Engineer: How can a nanobody grip a surface that mixes charged side chains, oily patches and exposed loop backbone? The target is a bacterial addiction module antidote protein of the HigA family.

Target sequence: MVRVPKYGPPTHPGEMLFEEFLEPLKMTQVELAERLGVSYPRINELIHGKRGVTPDTALRLERLFGMEAQFWLNLQLAWDLYHVSHSPSAKVIRKIKLLPGLARGVNG

Starting nanobody: QVQLQESGGGLVQPGGSLRLSCAASGTSSMSSVMGWYRQAPGKERELVASIVGDDRIRYAESVEGRFTISRDNVKNTLYLQMNSLKPEDTAMYYCRDRLLGSWGQGTQVTVSS

This is the structural model for those sequences.
Amino acid sequence: MVRVPKYGPPTHPGEMLFEEFLEPLKMTQVELAERLGVSYPRINELIHGKRGVTPDTALRLERLFGMEAQFWLNLQLAWDLYHVSHSPSAKVIRKIKLLPGLARGVNG
Amino acid sequence: QVQLQESGGGLVQPGGSLRLSCAASGTSSMSSVMGWYRQAPGKERELVASIVGDDRIRYAESVEGRFTISRDNVKNTLYLQMNSLKPEDTAMYYCRDRLLGSWGQGTQVTVSS
Repeated sequence: MVRVPKYGPPTHPGEMLFEEFLEPLKMTQVELAERLGVSYPRINELIHGKRGVTPDTALRLERLFGMEAQFWLNLQLAWDLYHVSHSPSAKVIRKIKLLPGLARGVNG
Repeated sequence: QVQLQESGGGLVQPGGSLRLSCAASGTSSMSSVMGWYRQAPGKERELVASIVGDDRIRYAESVEGRFTISRDNVKNTLYLQMNSLKPEDTAMYYCRDRLLGSWGQGTQVTVSS
């Protein structure tokens, strides 16, 4: 039996955009850039995970595809939180002590 | 963080059916961005069905028309109904929350005569 890590990286907004929108719709990156009114490099970098989704891009995607801007921004947030949590900063962050008298989240 | 647990796998003959379930527990509900993946021996893990929100559903070409993904938001459970099973469908099946990055442990589906 092959074991799978319980947790791994979330889906980058660019991967989501390609897999769930461009590929099924047979839309090219050039066509997407044209419809959104942005440069081709901006789209290409997003699709390849080299650029994140900004609120501006999220609002343009909402207009074109009907998926709320918050959907795109939530993907970006999850991606960023994951990578910070798996970066050298994570060691420093984990040493921050809970303020006396508080409890961590629901399971804290 | 969400914990995912698959169930419903087993041994079935070609042409048979199985229904996989993925129950979510832990500190949060499963997200609106879920998928079923499978991995056959010696092959890469592949997405077989995805659901984004309540209405954006897609299937791999190899399972389209035979598999149906669905979700019960009240029970916080994702399903995969698998009909007309073929030996080629033999694999370990995994549920994934694609927003949170969570995977289940997997449930084995074996289709053999």

Analyst: Burying polar groups costs hydration, so they need partners. Every structure and binding effect here is a computational prediction, with no laboratory measurement behind it. Numbering runs sequentially along each chain, without an antibody scheme. Substitutions are always in the nanobody, and each candidate is built on the working design, the best so far.

Engineer: Take Arg96 to Ser and Ser102 to Lys, in CDR3. Arg96 hydrogen-bonds to target Pro9's backbone, and Ser102 rests on target Tyr7. Would this outcompete the starting design?

Analyst: No, it is predicted to lose. No reliable pose emerges, so the cause is unclear.

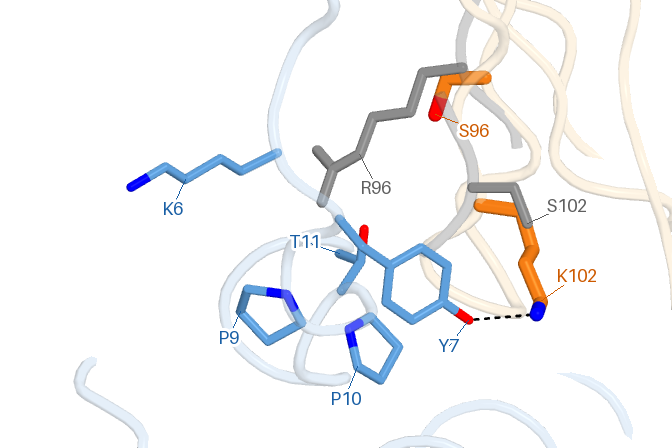
Arg96 to Ser and Ser102 to Lys near target Tyr7 and Pro9, with old side chains gray, new ones orange and target residues blue. Here and below, any dashes link polar atoms that lie close in one sampled model; the discussion ignores those that don't recur across predictions.

Engineer: In CDR2, consider Val52 to Ile, Gly53 to Asn and Arg56 to Trp. Val52 touches target Glu20 and Phe71, Gly53 has no steady partner, and Arg56 meets target Phe21 and Glu20's backbone. Is weaker binding predicted?

Analyst: No, better binding is predicted, and this becomes the working design. Ile52 and Trp56 both reach target Met67, Trp56 hydrogen-bonds to target Glu20, and Asn53 stays unengaged. Covering more nonpolar surface may help.

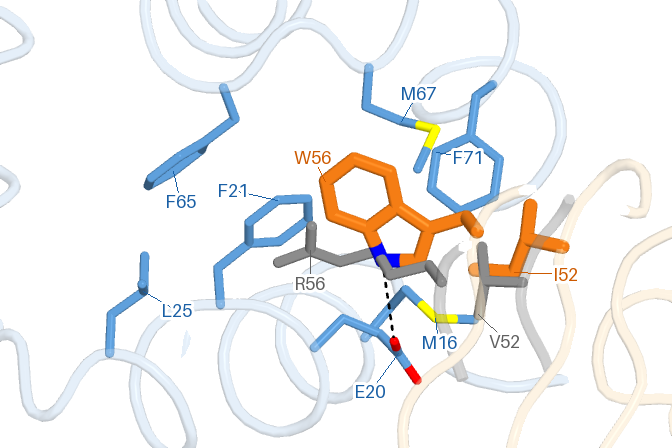
Val52 to Ile and Arg56 to Trp beside target Glu20, Phe21, Met67 and Phe71.

Engineer: Try Val33 to Asp, Ser50 to Thr and Ile52 to Val. Val33, in CDR1, and Ile52 touch target Phe71, while Ser50 hydrogen-bonds to target Glu20. Is predicted binding retained, exceeded or reduced?

Analyst: Predicted binding falls far short, with no dependable pose. A carboxylate probably suits that aromatic neighbor poorly.

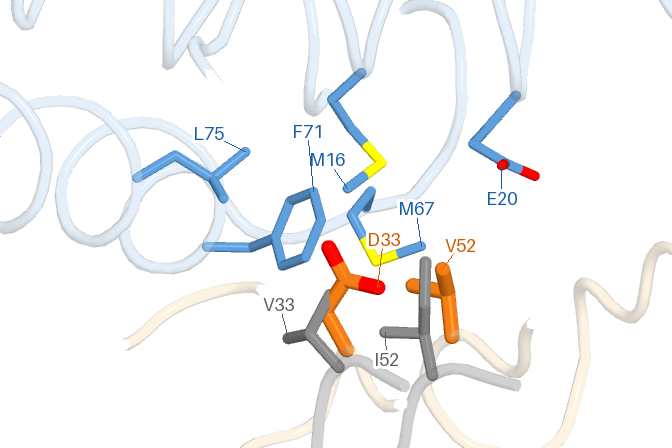
Ile52 to Val and Val33 to Asp near target Met16, Met67 and Phe71.

Engineer: Where does Arg96 to Thr, Arg98 to Ser and Gly101 to Tyr stand? Both arginines hydrogen-bond to target Thr11, and Arg98 salt-bridges target Glu19 and Glu20. Gly101 pairs backbones with target Gly8.

Analyst: Far behind in the predictions, with its placement uncertain. Serine cannot replace those salt bridges, which may contribute.

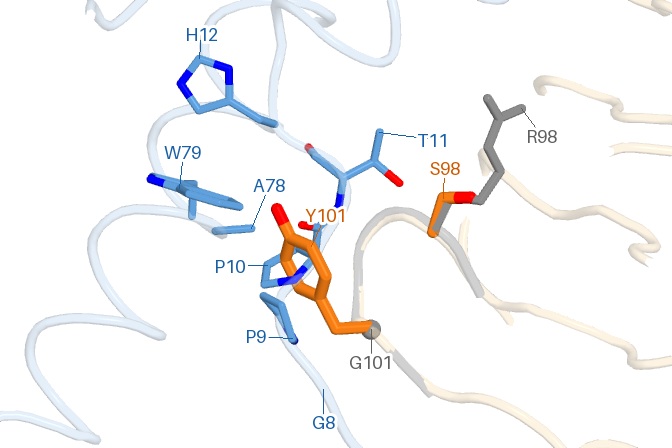
Gly101 to Tyr and Arg98 to Ser, laid onto the earlier pose near target Gly8, Pro10 and Thr11.

Engineer: Would Trp56 to Met, Arg98 to Tyr and Gly101 to Leu outcompete the working design? Trp56 covers target Phe21 and Met67, Arg98 holds the glutamates, and Gly101 meets target Gly8.

Analyst: No, it plausibly loses heavily, and no convincing complex is modelled. Lost charge at 98 and added bulk at 101 are both suspects.

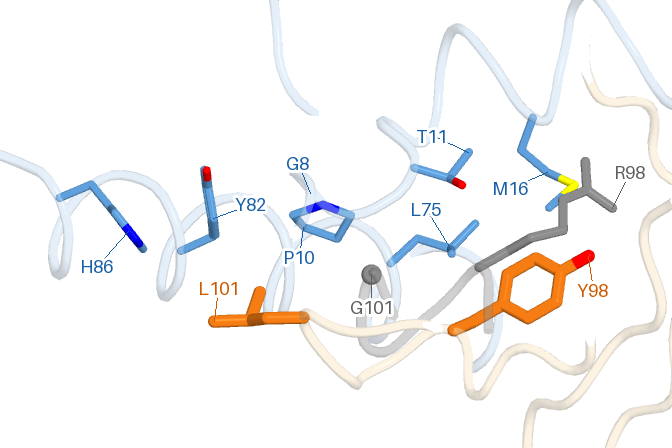
Arg98 to Tyr and Gly101 to Leu near target Gly8, Thr11 and Met16.

Engineer: Is the candidate with Arg58 to Gln, Leu99 to Tyr and Gly101 to Leu predicted to bind less well? Arg58 grazes target Glu20, Leu99 lies against target Asn74 and Leu75, and Gly101 pairs with target Gly8.

Analyst: Yes, much weaker binding is expected, without a settled pose. Arg98 is intact here, so crowding by the larger CDR3 residues may be enough.

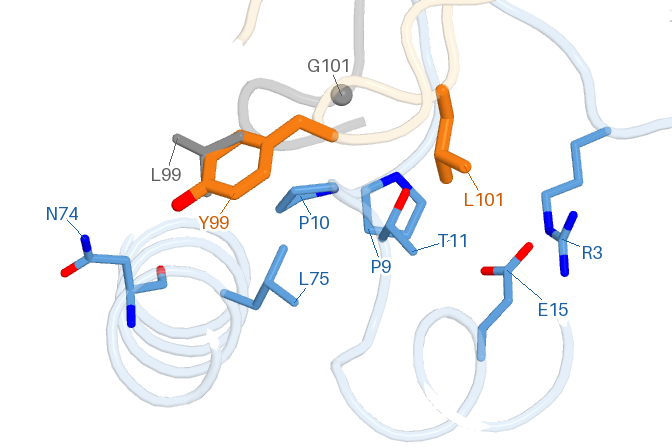
Leu99 to Tyr and Gly101 to Leu near target Pro10, Asn74 and Leu75.

Engineer: Assess Arg96 to Tyr, Arg98 to Ile and Ser102 to Trp. The arginines hold target Thr11, Arg98 also holds the glutamates, and Ser102 touches target Tyr7.

Analyst: It falls far short in predicted binding and finds no clear orientation. Gly101 is intact, which strengthens the suspicion that arginine loss is costly.

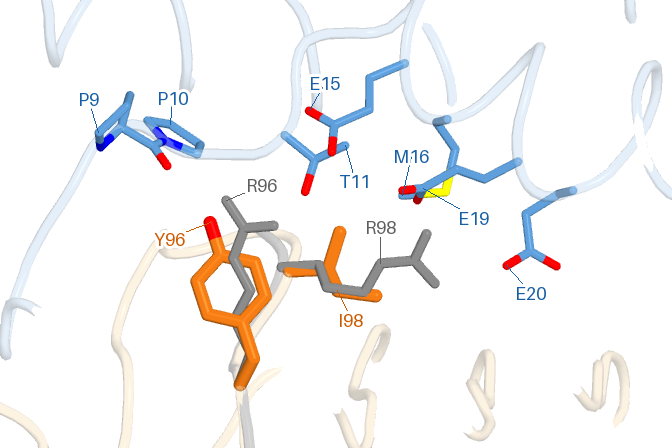
Arg98 to Ile and Arg96 to Tyr, laid onto the earlier pose near target Thr11, Glu19 and Glu20.

Engineer: Where does Trp56 to Arg alone stand? The tryptophan hydrogen-bonds to target Glu20 and covers target Phe21 and Met67.

Analyst: Ahead in predicted binding, so it carries forward. Arg56 keeps both nonpolar contacts, and nanobody Arg58 regains its salt bridge to target Glu20. Arginine likely suits an oily patch bordered by acid. The earlier gain therefore probably came from Ile52, Asn53 or both.

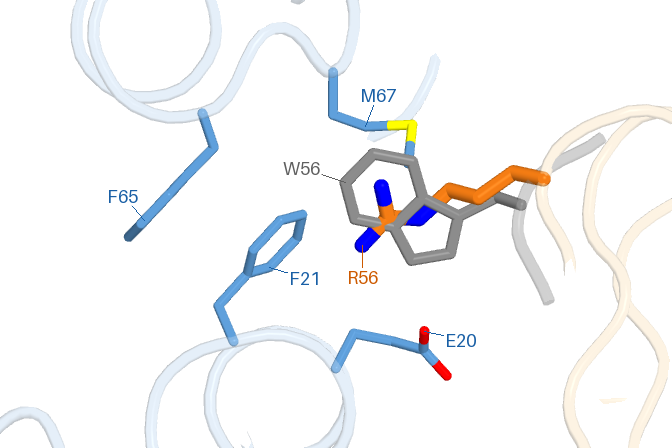
Trp56 to Arg beside target Glu20, Phe21 and Met67.

Engineer: Would Arg58 to Phe, Arg98 to Glu and Ser102 to Glu win? Both arginines salt-bridge target Glu20, and Ser102 contacts target Tyr7.

Analyst: No, a large loss is predicted, with no trustworthy pose. The target's glutamates would probably repel Glu98.

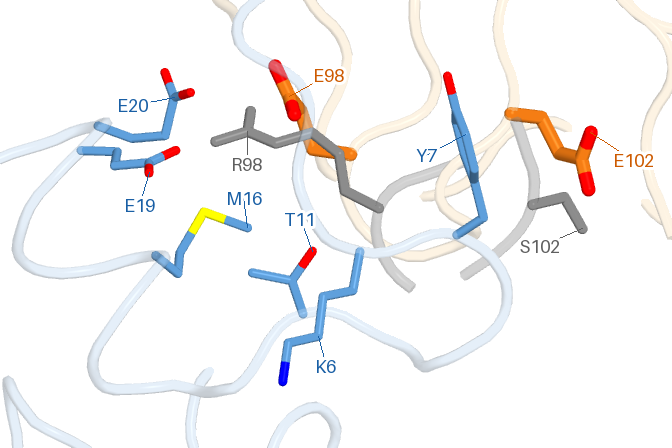
Arg98 to Glu and Ser102 to Glu near target Tyr7, Glu19 and Glu20.

Engineer: Are Ser28 to Tyr and Arg58 to Leu expected to weaken binding? Ser28, in CDR1, has no lasting contact. Arg58 engages target Glu19, Glu20 and Pro24.

Analyst: No, better binding is expected, and both substitutions stay. Leu58 rests on target Glu20 and Pro24, nanobody Tyr37 gains target Glu19, and Tyr28 has no steady partner. Although a salt bridge and two backbone pairings go, nonpolar packing may compensate.

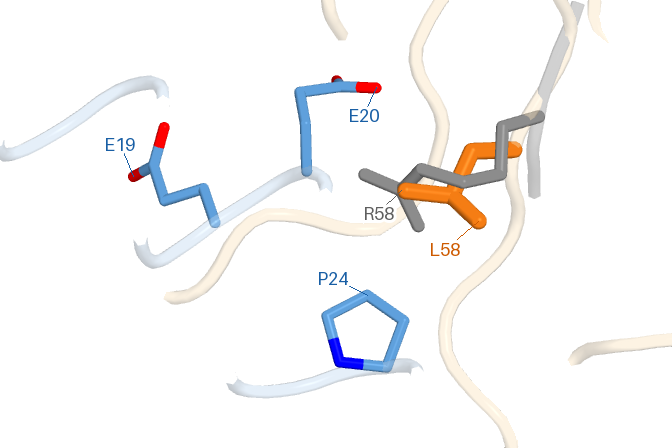
Arg58 to Leu beside target Glu19, Glu20 and Pro24.

Engineer: Assess Leu100 to Tyr and Gly101 to Tyr. Leu100 leans on target Arg3, and Gly101 skims target Gly8, Pro9 and Pro10.

Analyst: Predicted binding falls far short, and no firm pose results. There may be too little room for rings against that loop.

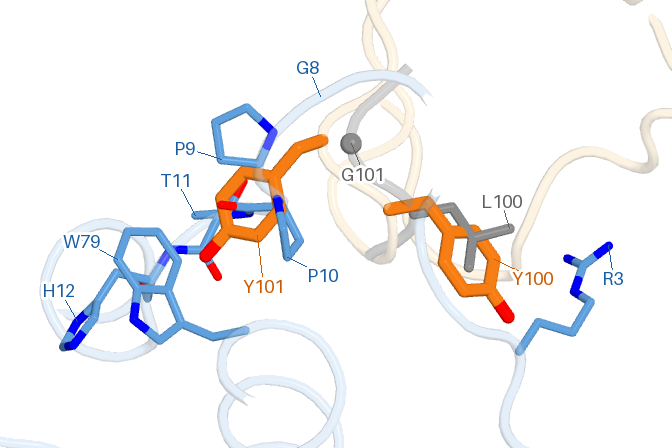
Gly101 to Tyr and Leu100 to Tyr, laid onto the earlier pose near target Arg3, Gly8 and Pro10.

Engineer: Where does Ser29 to Pro, Leu100 to Phe and Ser102 to Arg stand? Ser29 makes a backbone hydrogen bond to target Arg3, which Leu100 also touches. Ser102 brushes target Tyr7.

Analyst: Behind, as modelled. Pro29 and Arg102 lack steady contacts, and Phe100 only grazes target Pro10. Releasing target Arg3 may explain it.

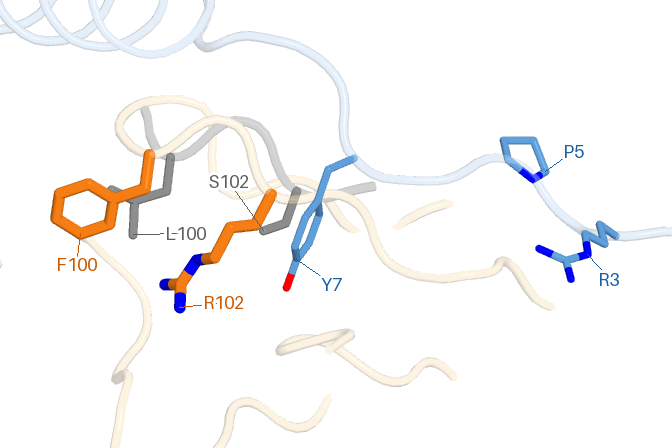
Leu100 to Phe and Ser102 to Arg near target Arg3, Pro5 and Tyr7.

Engineer: Would Ser29 to Lys, Arg96 to Met and Ser102 to Asn outcompete the working design? Ser29 bonds to target Arg3, Arg96 engages target Thr11 and Glu15, and Ser102 brushes target Tyr7.

Analyst: Yes, it is predicted to, and it becomes the working design. Lys29 keeps the backbone bond, Met96 lightly touches target Pro9 and Thr11, and Asn102 skims target Tyr7. These contacts don't explain the gain, but Arg96 is evidently replaceable.

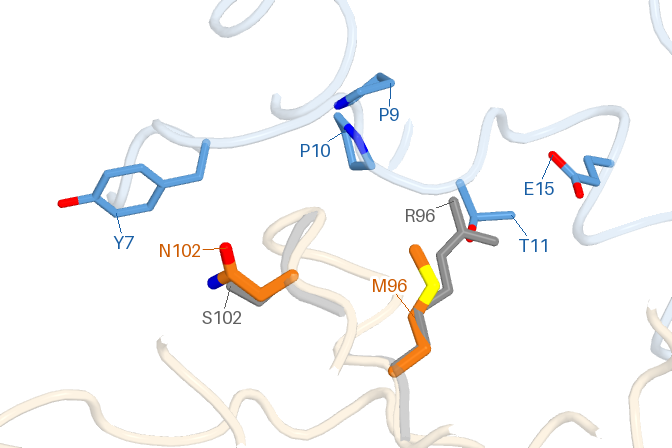
Arg96 to Met and Ser102 to Asn near target Tyr7, Pro9, Thr11 and Glu15.

Engineer: Would the candidate with Tyr28 to Phe, Ser50 to Tyr and Arg56 to Lys be expected to bind less well? Tyr28 grazes target Arg3, while Ser50 and Arg56 both bond to target Glu20.

Analyst: Yes, far weaker binding is predicted, with the pose unresolved. Tyrosine may not fit where serine reaches the carboxylate.

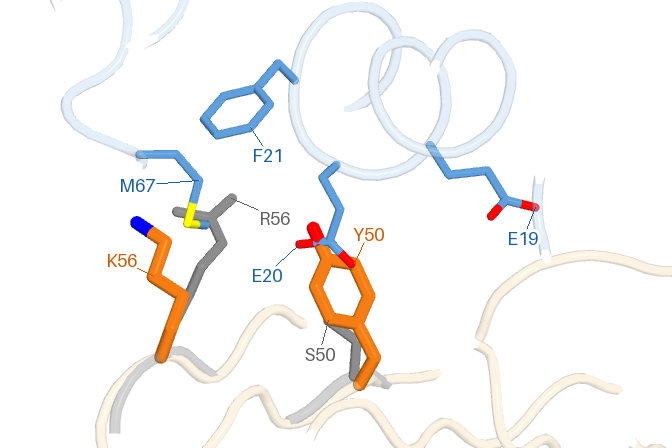
Arg56 to Lys and Ser50 to Tyr, laid onto the earlier pose near target Glu20, Phe21 and Met67.

Engineer: Assess Lys29 to Ser, Leu58 to Arg and Leu100 to Thr. Lys29 and Leu100 contact target Arg3, and Leu58 covers target Glu20 and Pro24.

Analyst: It falls short in the predictions. Ser29 and Thr100 let go of target Arg3, and Arg58 touches target Pro24 without recovering its salt bridge. Those losses may outweigh small gains elsewhere.

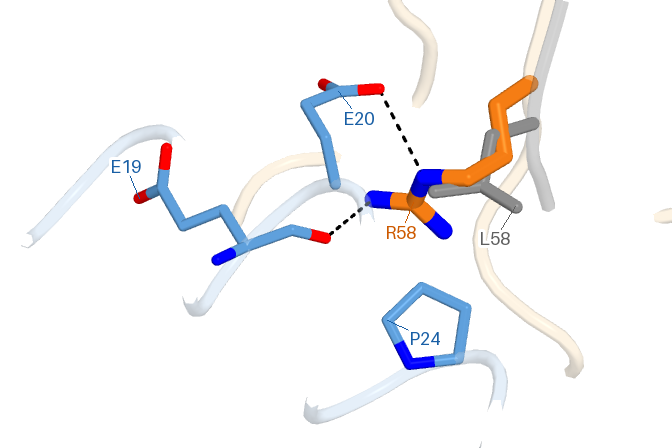
Leu58 to Arg beside target Glu19, Glu20 and Pro24.

Engineer: Where does Arg56 to Lys with Leu58 to Lys stand? Both old residues touch target Glu20, Arg56 through a salt bridge.

Analyst: Behind in predicted binding. Lys56 keeps arginine's contacts, and Lys58 adds a bond to target Glu19's backbone. However, nanobody Tyr37 loses target Glu19 and Val33 loses target Phe71, so the lysines may disturb neighboring packing.

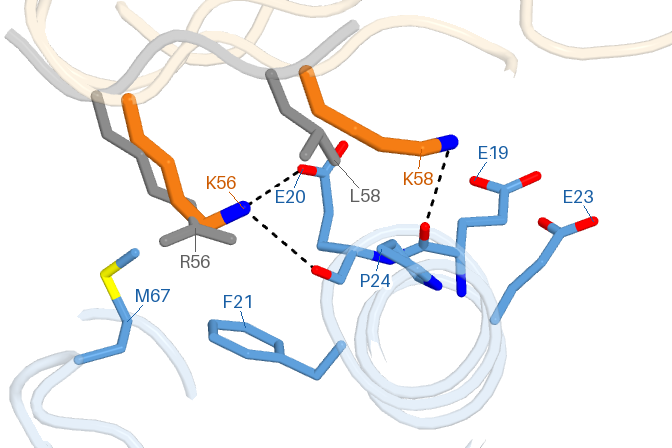
Arg56 to Lys and Leu58 to Lys near target Glu19, Glu20, Phe21 and Pro24.

Engineer: Would Arg56 to Pro, Leu58 to Phe and Leu100 to Thr win? The first two flank target Glu20, and Leu100 touches target Arg3.

Analyst: No, it is expected to lose heavily, with no credible pose. Proline cannot form the salt bridge and may distort CDR2.

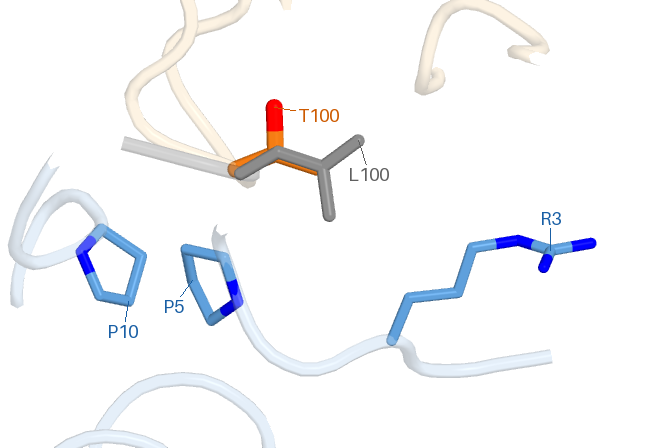
Leu100 to Thr near target Arg3, Pro5 and Pro10.

Engineer: Are Tyr28 to Phe, Val33 to Thr and Ile52 to Leu predicted to weaken binding? Tyr28 grazes target Arg3, and the other two press on target Phe71.

Analyst: Yes, greatly, by prediction. Leu52 keeps its packing and adds target Met67, but Thr33 only skims target Phe71, and Phe28 and Lys29 lose target Arg3. A hydroxyl at 33 may suit the oily patch poorly.

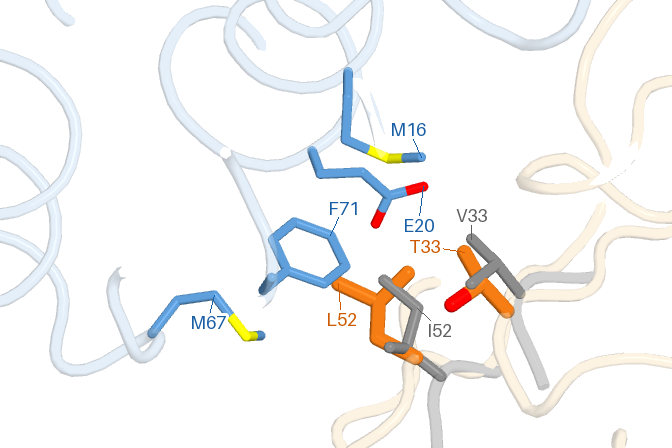
Ile52 to Leu and Val33 to Thr near target Met16, Met67 and Phe71.

Engineer: Assess Val33 to Asn, Gly101 to Phe and Asn102 to Val. Val33 touches target Phe71, and the other two skim the loop around target Tyr7.

Analyst: Predicted binding falls far short, without a reliable pose. Polarity at 33 and bulk at 101 are again the likely liabilities.

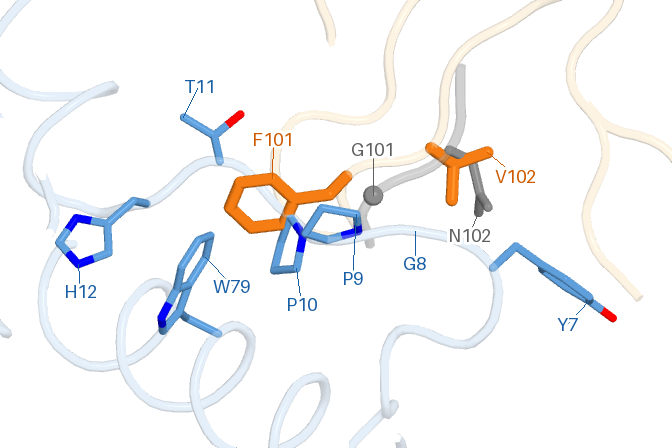
Gly101 to Phe and Asn102 to Val, laid onto the earlier pose near target Tyr7, Gly8 and Pro10.

Engineer: Which design comes out best?

Analyst: The one carrying Tyr28, Lys29, Ile52, Asn53, Leu58, Met96 and Asn102. Its interface is modelled confidently, and its predicted binding is far better than the start's.

Final nanobody: QVQLQESGGGLVQPGGSLRLSCAASGTYKMSSVMGWYRQAPGKERELVASIINDDRILYAESVEGRFTISRDNVKNTLYLQMNSLKPEDTAMYYCMDRLLGNWGQGTQVTVSS

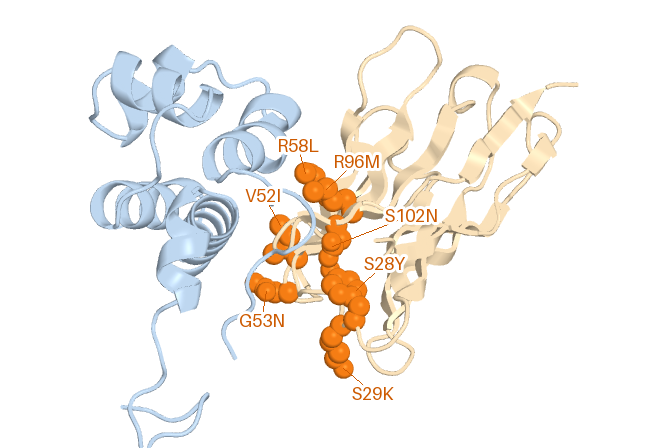
The whole final complex, target pale blue and nanobody pale orange, with side chains that differ from the start as orange spheres.

Engineer: What does this target want from a binder?

Analyst: The predictions favor arginines at 98 and 56 and a small hydroxyl at 50, facing the acidic patch of target Glu19 and Glu20. Around them they favor aliphatic packing: Val33 and Ile52 on target Phe71, Leu58 on Pro24, Leu99 on Leu75 and Leu100 on Arg3. They disfavor replacing Arg98, putting polar residues at 33 and enlarging Ser50 or Gly101. Only the preference for arginine over tryptophan at 56 rests on a lone substitution, and the rest is inferred from combinations.